Designing a nanobody against a DUF1330 protein

The target is a DUF1330 domain-containing protein from a bacterium of the genus Aliiglaciecola, or possibly one domain of that protein. The site spans a helical stretch, an adjoining strand and nearby loops.

Target sequence: MRKENKMTQQHPVHVLAQLRIEDKETFMEHYIKPLQRINSRHEVEVVSASFDIDVIEGDAHHNMTAILKFPSRQVFDAWYADDEYQPLIKIRKRLSDPKTASLICINPGMEVQQDAN

Starting nanobody: DVQLVESGGGLVQAGGSLRVSCAASGRIFLYIAMGWFRQAPGKEREFVAAISLRGGSTYYADSVKGRFTISRDSAKNTVYLQMNSLKPEDTAVYYCAAFYFVLDPKKLKADEVSYWGQGTQVTVSS

Predicted complex (target, then binder):
């Protein structure tokens, strides 16, 4: 098989976090600020992150949304498994509403066939 | 892992104009916004302007809205603050700032800044 880890590493993945955080000051101080150091040793891009969310359609119970981009699933897996990130995951879960919180990895999809010419 | 270098400060007459620049290097992709704060003698740092590094949305303090314009050259990773109709009360050290995360883009605070530049002095004479 010729399609191996190199092709997987060339396919970016996106991660969507949707959280309800009431104690924003503790979230910033005890989760976001320490996370910067962990992110600095991984190839993670913060595409968007905000508490300023407008609901266009439907009901949304989250007050924070973040979109991250990783160059491959393997890089995301390494970031999520980082030993120094593990205590931060516990803090994030403690500070967020477990009934509405989600962290999903959006794997590469099929290319939409569109004639751009 | 980001270095921010300000330039373009100086002395200018009231009513005049000045442009300050902030060149960013390093892992800039970790940050979602850059902006400017200023600190006059005896005062705390106050927000001036910010720009999103993704969509280019801009935000201004009320005291500078209409007079100052923030812009970005993404090819150079440089953010500019064009300051027009300068007043003596604009006199301050202007600090470049990078934001990893923003709690409220309508109320940006100094304690939310992830990385600061060293500052550049702007002096507006009467």
């Amino acid at each position: 098989m010729r399609k191996e880890n190199k092709m997987t590493q060339q396919h970016p993945v996106h991660v969507l976090a949707q959280l309800r955080i009431e104690d924003k000051e503790t979230f910033m101080e005890h989760y976001i600020k320490p996370l910067q150091r962990i992110n600095s040793r991984h190839e993670v891009e913060v595409v968007s992150a905000s508490f300023d969310i407008d609901v266009i359609e439907g009901d949304a119970h989250h007050n924070m949304t973040a979109i991250l981009k990783f160059p491959s699933r393997q890089v995301f897996d390494a970031w999520y498994a980082d030993d120094e990130y593990q205590p931060l995951i516990k803090i994030r879960k403690r500070l967020s509403d477990p009934k509405t919180a989600s962290l999903i990895c959006i794997n590469p999809g099929m290319e939409v066939q569109q004639d751009a010419n | 892992d980001v270095q921010l270098v300000e330039s373009g400060g100086g002395l200018v007459q009231a009513g005049g104009s000045l442009r300050v620049s902030c060149a960013a290097s390093g892992r800039i992709f970790l940050y979602i916004a850059m902006g400017w704060f200023r600190q006059a003698p005896g005062k705390e740092r106050e927000f001036v302007a910010a720009i999103s590094l993704r969509g280019g949305s801009t935000y201004y303090a009320d005291s500078v809205k209409g007079r100052f314009t923030i812009s970005r050259d993404s090819a150079k990773n440089t953010v500019y603050l064009q300051m027009n109709s300068l007043k003596p009360e604009d006199t301050a050290v202007y600090y470049c700032a990078a934001f990893y995360f923003v709690l409220d883009p309508k109320k940006l605070k100094a304690d939310e800044v992830s990385y600061w530049g060293q500052g550049t002095q702007v002096t507006v004479s009467s």

All structures and binding effects here are computed, not measured. Numbering runs sequentially along each chain, rather than by an antibody scheme. Each step swaps nanobody residues in the reference, the best design so far. The first reference is the starting nanobody, which has no reliably predicted placement on the target.

Q: Would Arg27Lys + Ile32Leu, both in CDR1, help or hurt the interaction with the target?

A: Hurt, by prediction. Both swaps are conservative, but neither design docks convincingly, so contacts cannot explain the drop. The reference stays.

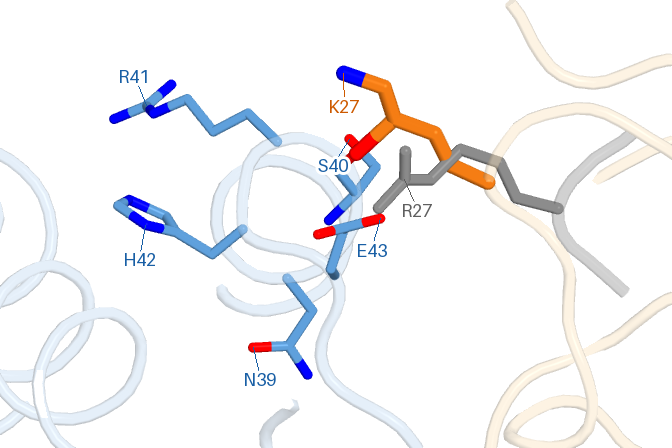
Arg27Lys near target Asn39 through Glu43, with the old side chain gray, the new one orange and target residues blue. Dashes in these pictures mark polar contacts in a single prediction; the discussion ignores those that don't recur across predictions.

Q: Does binding survive Phe29Ser, in CDR1, intact?

A: Yes, and it is predicted to improve. A well-defined complex now appears, in which Ser29 rests against target Glu45 and forms a backbone-to-backbone hydrogen bond with target Val46. The smaller side chain may let the loop approach this strand. Ser29 joins the reference.

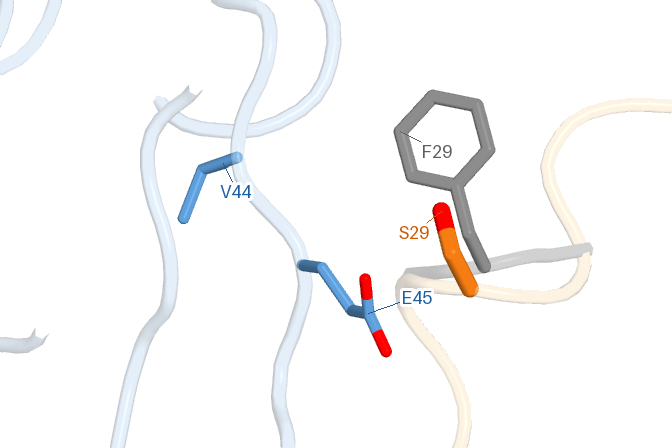
Phe29Ser beside target Val44 and Glu45.

Q: Can you tell me whether Leu30Pro + Leu103Tyr damages the interface?

A: Yes, predicted binding suffers badly. In the reference, CDR1's Leu30 lies against target Asn39 and Val44, and CDR3's Leu103 against target Lys24, Met28 and Phe51. The variant has no dependable placement. Proline may distort the loop, or tyrosine may be too bulky, and both are dropped.

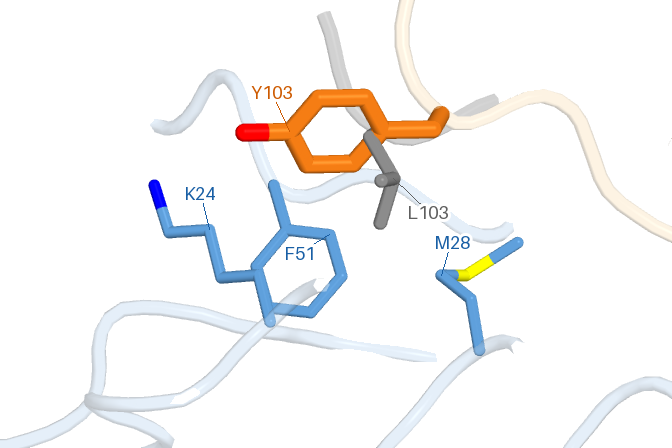
Leu103Tyr with target Lys24, Met28 and Phe51.

Q: Does Leu30Ser hurt the nanobody's binding?

A: Yes, it is predicted to hurt. Leucine's contact with target Asn39 and Val44 gives way to a faint touch on Val44 and Val46. Nanobody Arg27 gains contact with target Glu43 but loses its hydrogen bond to the Val44 backbone. Serine probably leaves space unfilled here, and the reference keeps Leu30.

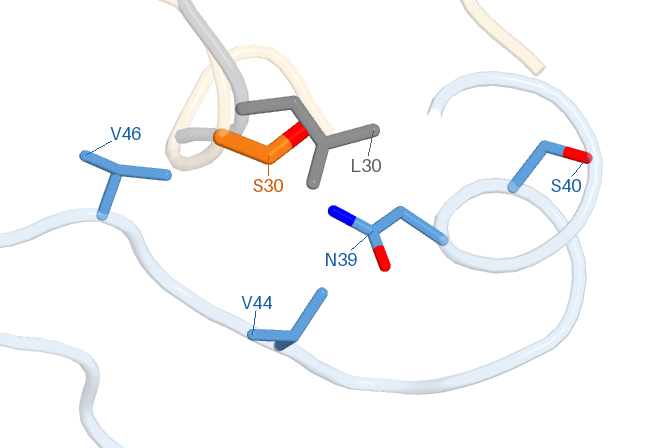
Leu30Ser with target Asn39, Ser40, Val44 and Val46.

Q: If the reference acquires Asp111Glu, in CDR3, which way would binding move?

A: Probably nowhere, as the prediction stays about flat. Asp111 makes a backbone hydrogen bond with target Lys33 but sits near the like-charged target Glu29. Glu111 only grazes Lys33, so losing a bond and a repulsion may cancel out. Asp111 stays.

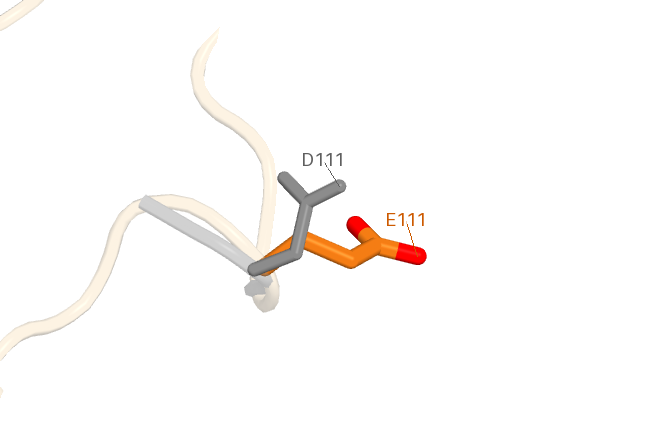
Asp111Glu, with no target residue close enough to be drawn.

Q: Would Leu30Arg help or hurt the interaction?

A: Hurt, and by a large predicted margin. Leucine's fit against target Asn39 and Val44 is replaced by an uncertain placement of the nanobody. A long, charged side chain may be hard to accommodate there. The swap is discarded.

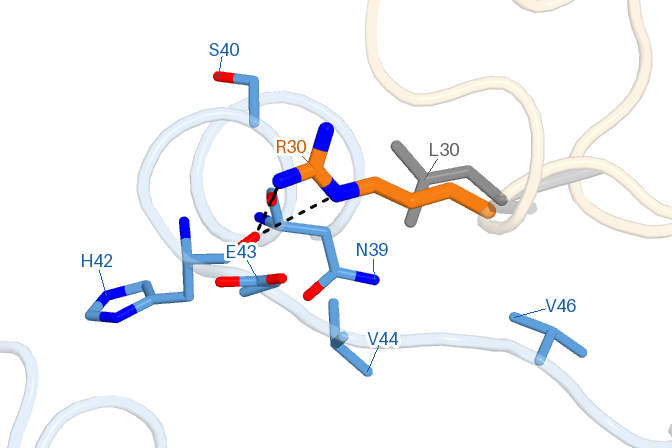
Leu30Arg with target Asn39, Ser40, His42, Glu43, Val44 and Val46.

Q: Does binding survive Arg27Trp + Leu103Phe intact?

A: No, it is predicted to weaken, and the docking becomes unreliable. Arg27 hydrogen-bonds to the target backbone at Ser40, His42 and Val44, a pattern tryptophan is unlikely to reproduce. Phenylalanine may also crowd the spot Leu103 fills against target Lys24, Met28 and Phe51. Either could be responsible, and neither is kept.

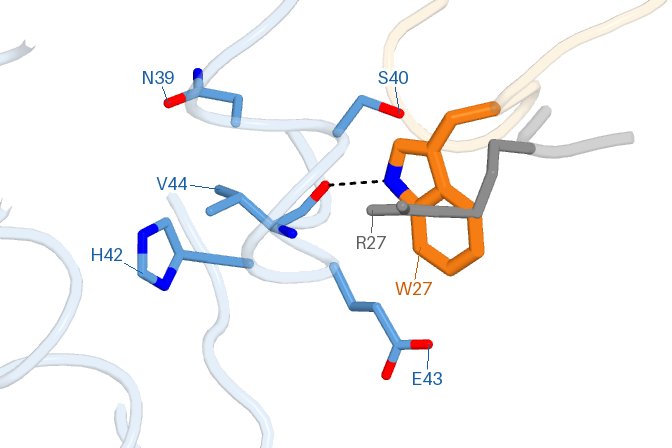
Arg27Trp with target Asn39, Ser40, His42, Glu43 and Val44.

Q: Can you tell me whether Arg54Trp, in CDR2, damages the interface?

A: Yes, binding is expected to suffer. Arg54 hydrogen-bonds to the backbone of target Val46 and Val47 and leans on Val47, whereas the tryptophan variant finds no clear position. The exposed strand backbone seems to suit arginine's flexible reach and hydrogen-bond donors, and Arg54 remains.

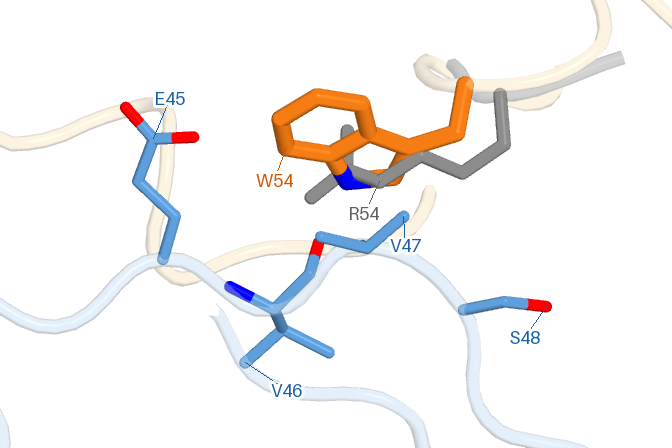
Arg54Trp along target Glu45, Val46, Val47 and Ser48.

Q: Does Leu30Ser + Phe101Leu hurt binding?

A: Yes, modelled binding falls, with no trustworthy complex. In the reference, CDR3's Phe101 sits in a hydrophobic patch of target Met28, Ile32, Ala49, Phe51 and Met64. Leu30Ser is already unfavorable alone, so this says little about leucine at 101. The reference is unchanged.

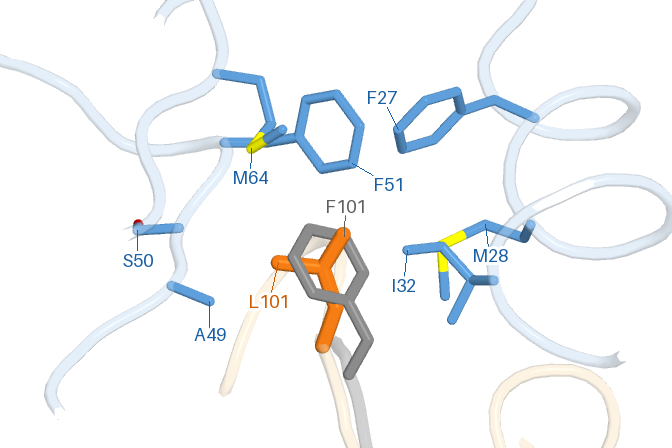
Phe101Leu among target Phe27, Met28, Ile32, Ala49, Ser50, Phe51 and Met64.

Q: If the reference acquires Phe101His + Leu103Ile, which way would binding move?

A: Downward, the prediction says. Both original residues lie against target Met28 and Phe51, while the variant cannot be placed with confidence. Polar histidine in a greasy patch is the likelier culprit, though the swaps are not tested separately. The pair is set aside.

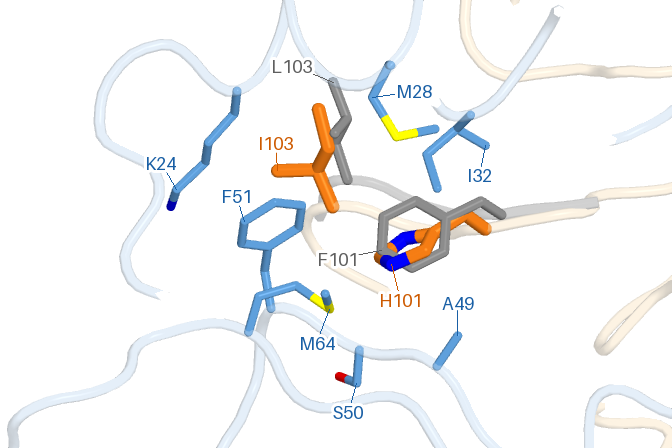
Phe101His + Leu103Ile with target Lys24, Met28, Ile32, Ala49, Ser50, Phe51 and Met64.

Q: Would Leu30Ser + Tyr100Gly help or hurt the interaction?

A: Help, with a large predicted gain. CDR3's Tyr100 lies against target Ile32 and Gln36 and hydrogen-bonds to Asn39, whereas Gly100 just brushes Ile32 and Gln36. Ser30 now hydrogen-bonds to Gln36 and, like the leucine before it, contacts Asn39.

Elsewhere, the nanobody's framework Asp1 gains a hydrogen bond to target Ser40, and Arg27 settles against target His42 and Glu43. Hydrogen bonds from nanobody Arg27, Arg54 and Ser114 to target Val44, Val47 and Gln36, respectively, are lost. Since Leu30Ser alone is unfavorable, removing the tyrosine may give serine room to reach the helix, though glycine is never tested alone. Both swaps enter the reference.

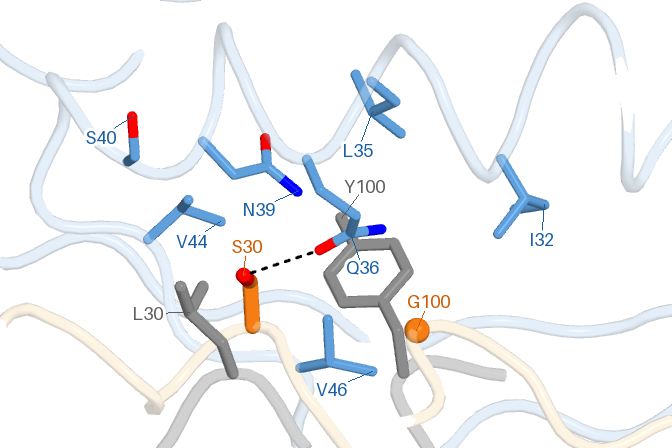
Leu30Ser + Tyr100Gly with target Ile32, Leu35, Gln36, Asn39, Ser40, Val44 and Val46.

Q: Does binding survive Tyr31Leu + Phe101Lys intact?

A: No, it weakens sharply in the prediction, leaving no credible docking. CDR1's Tyr31 rests on target Gln36, and Phe101 fills the hydrophobic patch, now also touching target Phe27 and Ser50. Burying a lysine there is probably costly, although losing the tyrosine may contribute. Neither swap is kept.

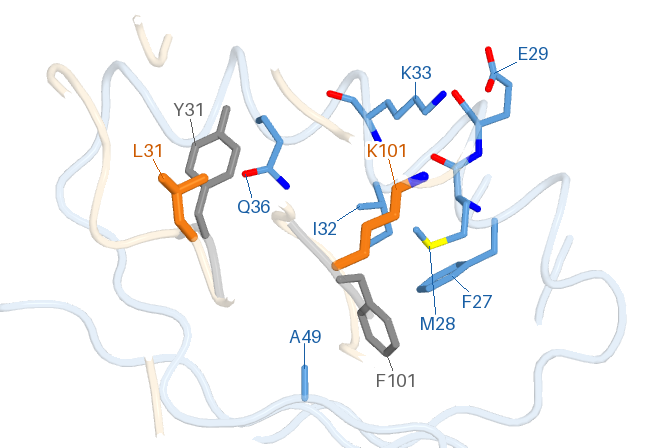
Tyr31Leu + Phe101Lys laid onto the earlier design's pose, with target Phe27, Met28, Glu29, Ile32, Lys33, Gln36 and Ala49.

Q: Can you tell me whether Phe101Leu + Leu103Ile damages the interface?

A: No, it is predicted to benefit binding. Leu101 keeps target Phe27, Met28, Ile32, Ala49 and Phe51 but gives up Ser50 and Met64. Ile103 retains target Lys24, Met28 and Phe51, while nanobody Glu112 loses contact with Met28. Both residues stay hydrophobic and may simply fit better, but the contacts do not explain the gain or credit either swap. Both are carried forward.

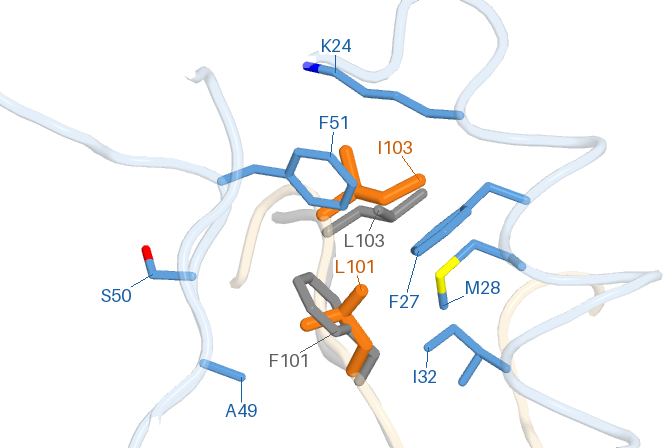
Phe101Leu + Leu103Ile with target Lys24, Phe27, Met28, Ile32, Ala49, Ser50 and Phe51.

Q: Does Ile32Val + Ile103Lys hurt binding?

A: Yes, the computed loss is large. The nanobody's Val32 still meets target Val46, as its isoleucine does. Lys103 keeps target Lys24, Met28 and Phe51 and even adds a salt bridge with Glu25, so the contacts alone do not explain the fall. A charge beside Lys24 and hydrophobic residues may cost more than the bridge returns, or valine may fill its space less well. The reference stands.

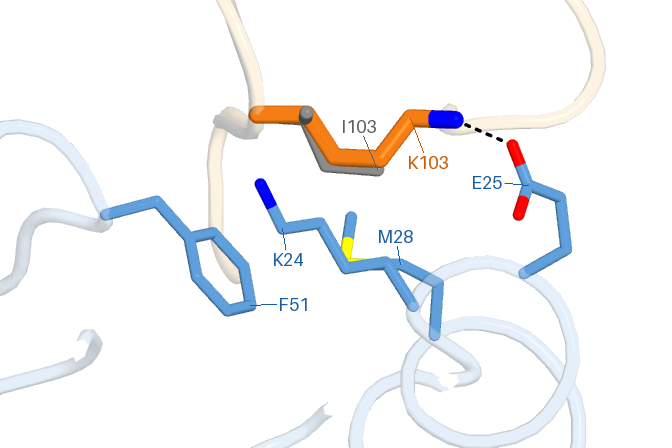
Ile103Lys with target Lys24, Glu25, Met28 and Phe51.

Q: If the reference acquires Lys107Asn, in CDR3, which way would binding move?

A: Probably nowhere, with predicted binding about level. Neither side chain makes lasting contact with the target, which likely explains the indifference. Lys107 is retained.

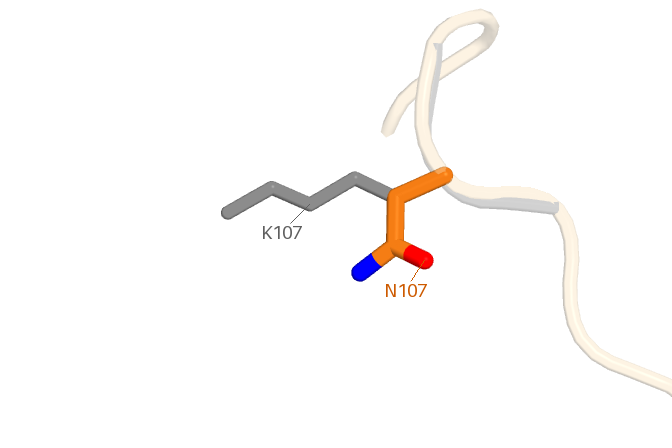
Lys107Asn, with no target residue near enough to be drawn.

The best design overall carries Phe29Ser + Leu30Ser + Tyr100Gly + Phe101Leu + Leu103Ile. It has a confidently modelled interface and is predicted to bind far better than the start.

Final nanobody: DVQLVESGGGLVQAGGSLRVSCAASGRISSYIAMGWFRQAPGKEREFVAAISLRGGSTYYADSVKGRFTISRDSAKNTVYLQMNSLKPEDTAVYYCAAFGLVIDPKKLKADEVSYWGQGTQVTVSS

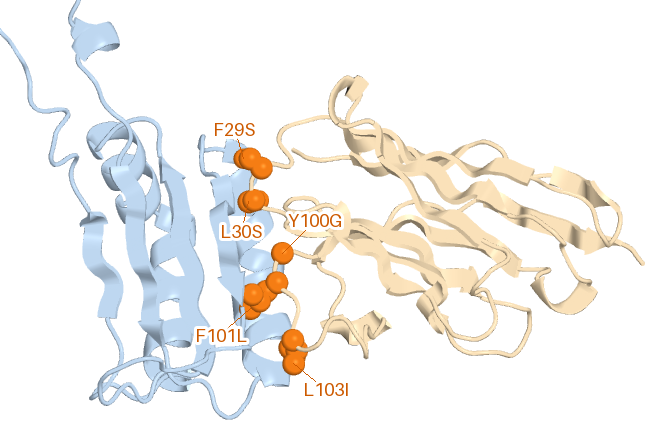
The whole final complex, with the target pale blue, the nanobody pale orange and side chains that differ from the start as orange spheres.

For this target, the predictions favor hydrophobic, aliphatic side chains at nanobody positions 101 and 103, covering the patch around target Met28 and Phe51. They favor a small serine at 29, where the loop pairs with the target strand at Val46, and serine at 30 together with glycine at 100, facing target Gln36. Arg27 and Arg54 supply hydrogen bonds to the target backbone, while the nanobody's Tyr31 and Ile32 rest on target Gln36 and Val46. Positions 107 and 111 tolerate the swaps tried.

The predictions disfavor tryptophan at 54, arginine at 30, and serine at 30 while Tyr100 remains. With less certainty, since these swaps come in pairs, they also argue against replacing Arg27, proline at 30, polar or charged residues at 101, and aromatic or charged residues at 103.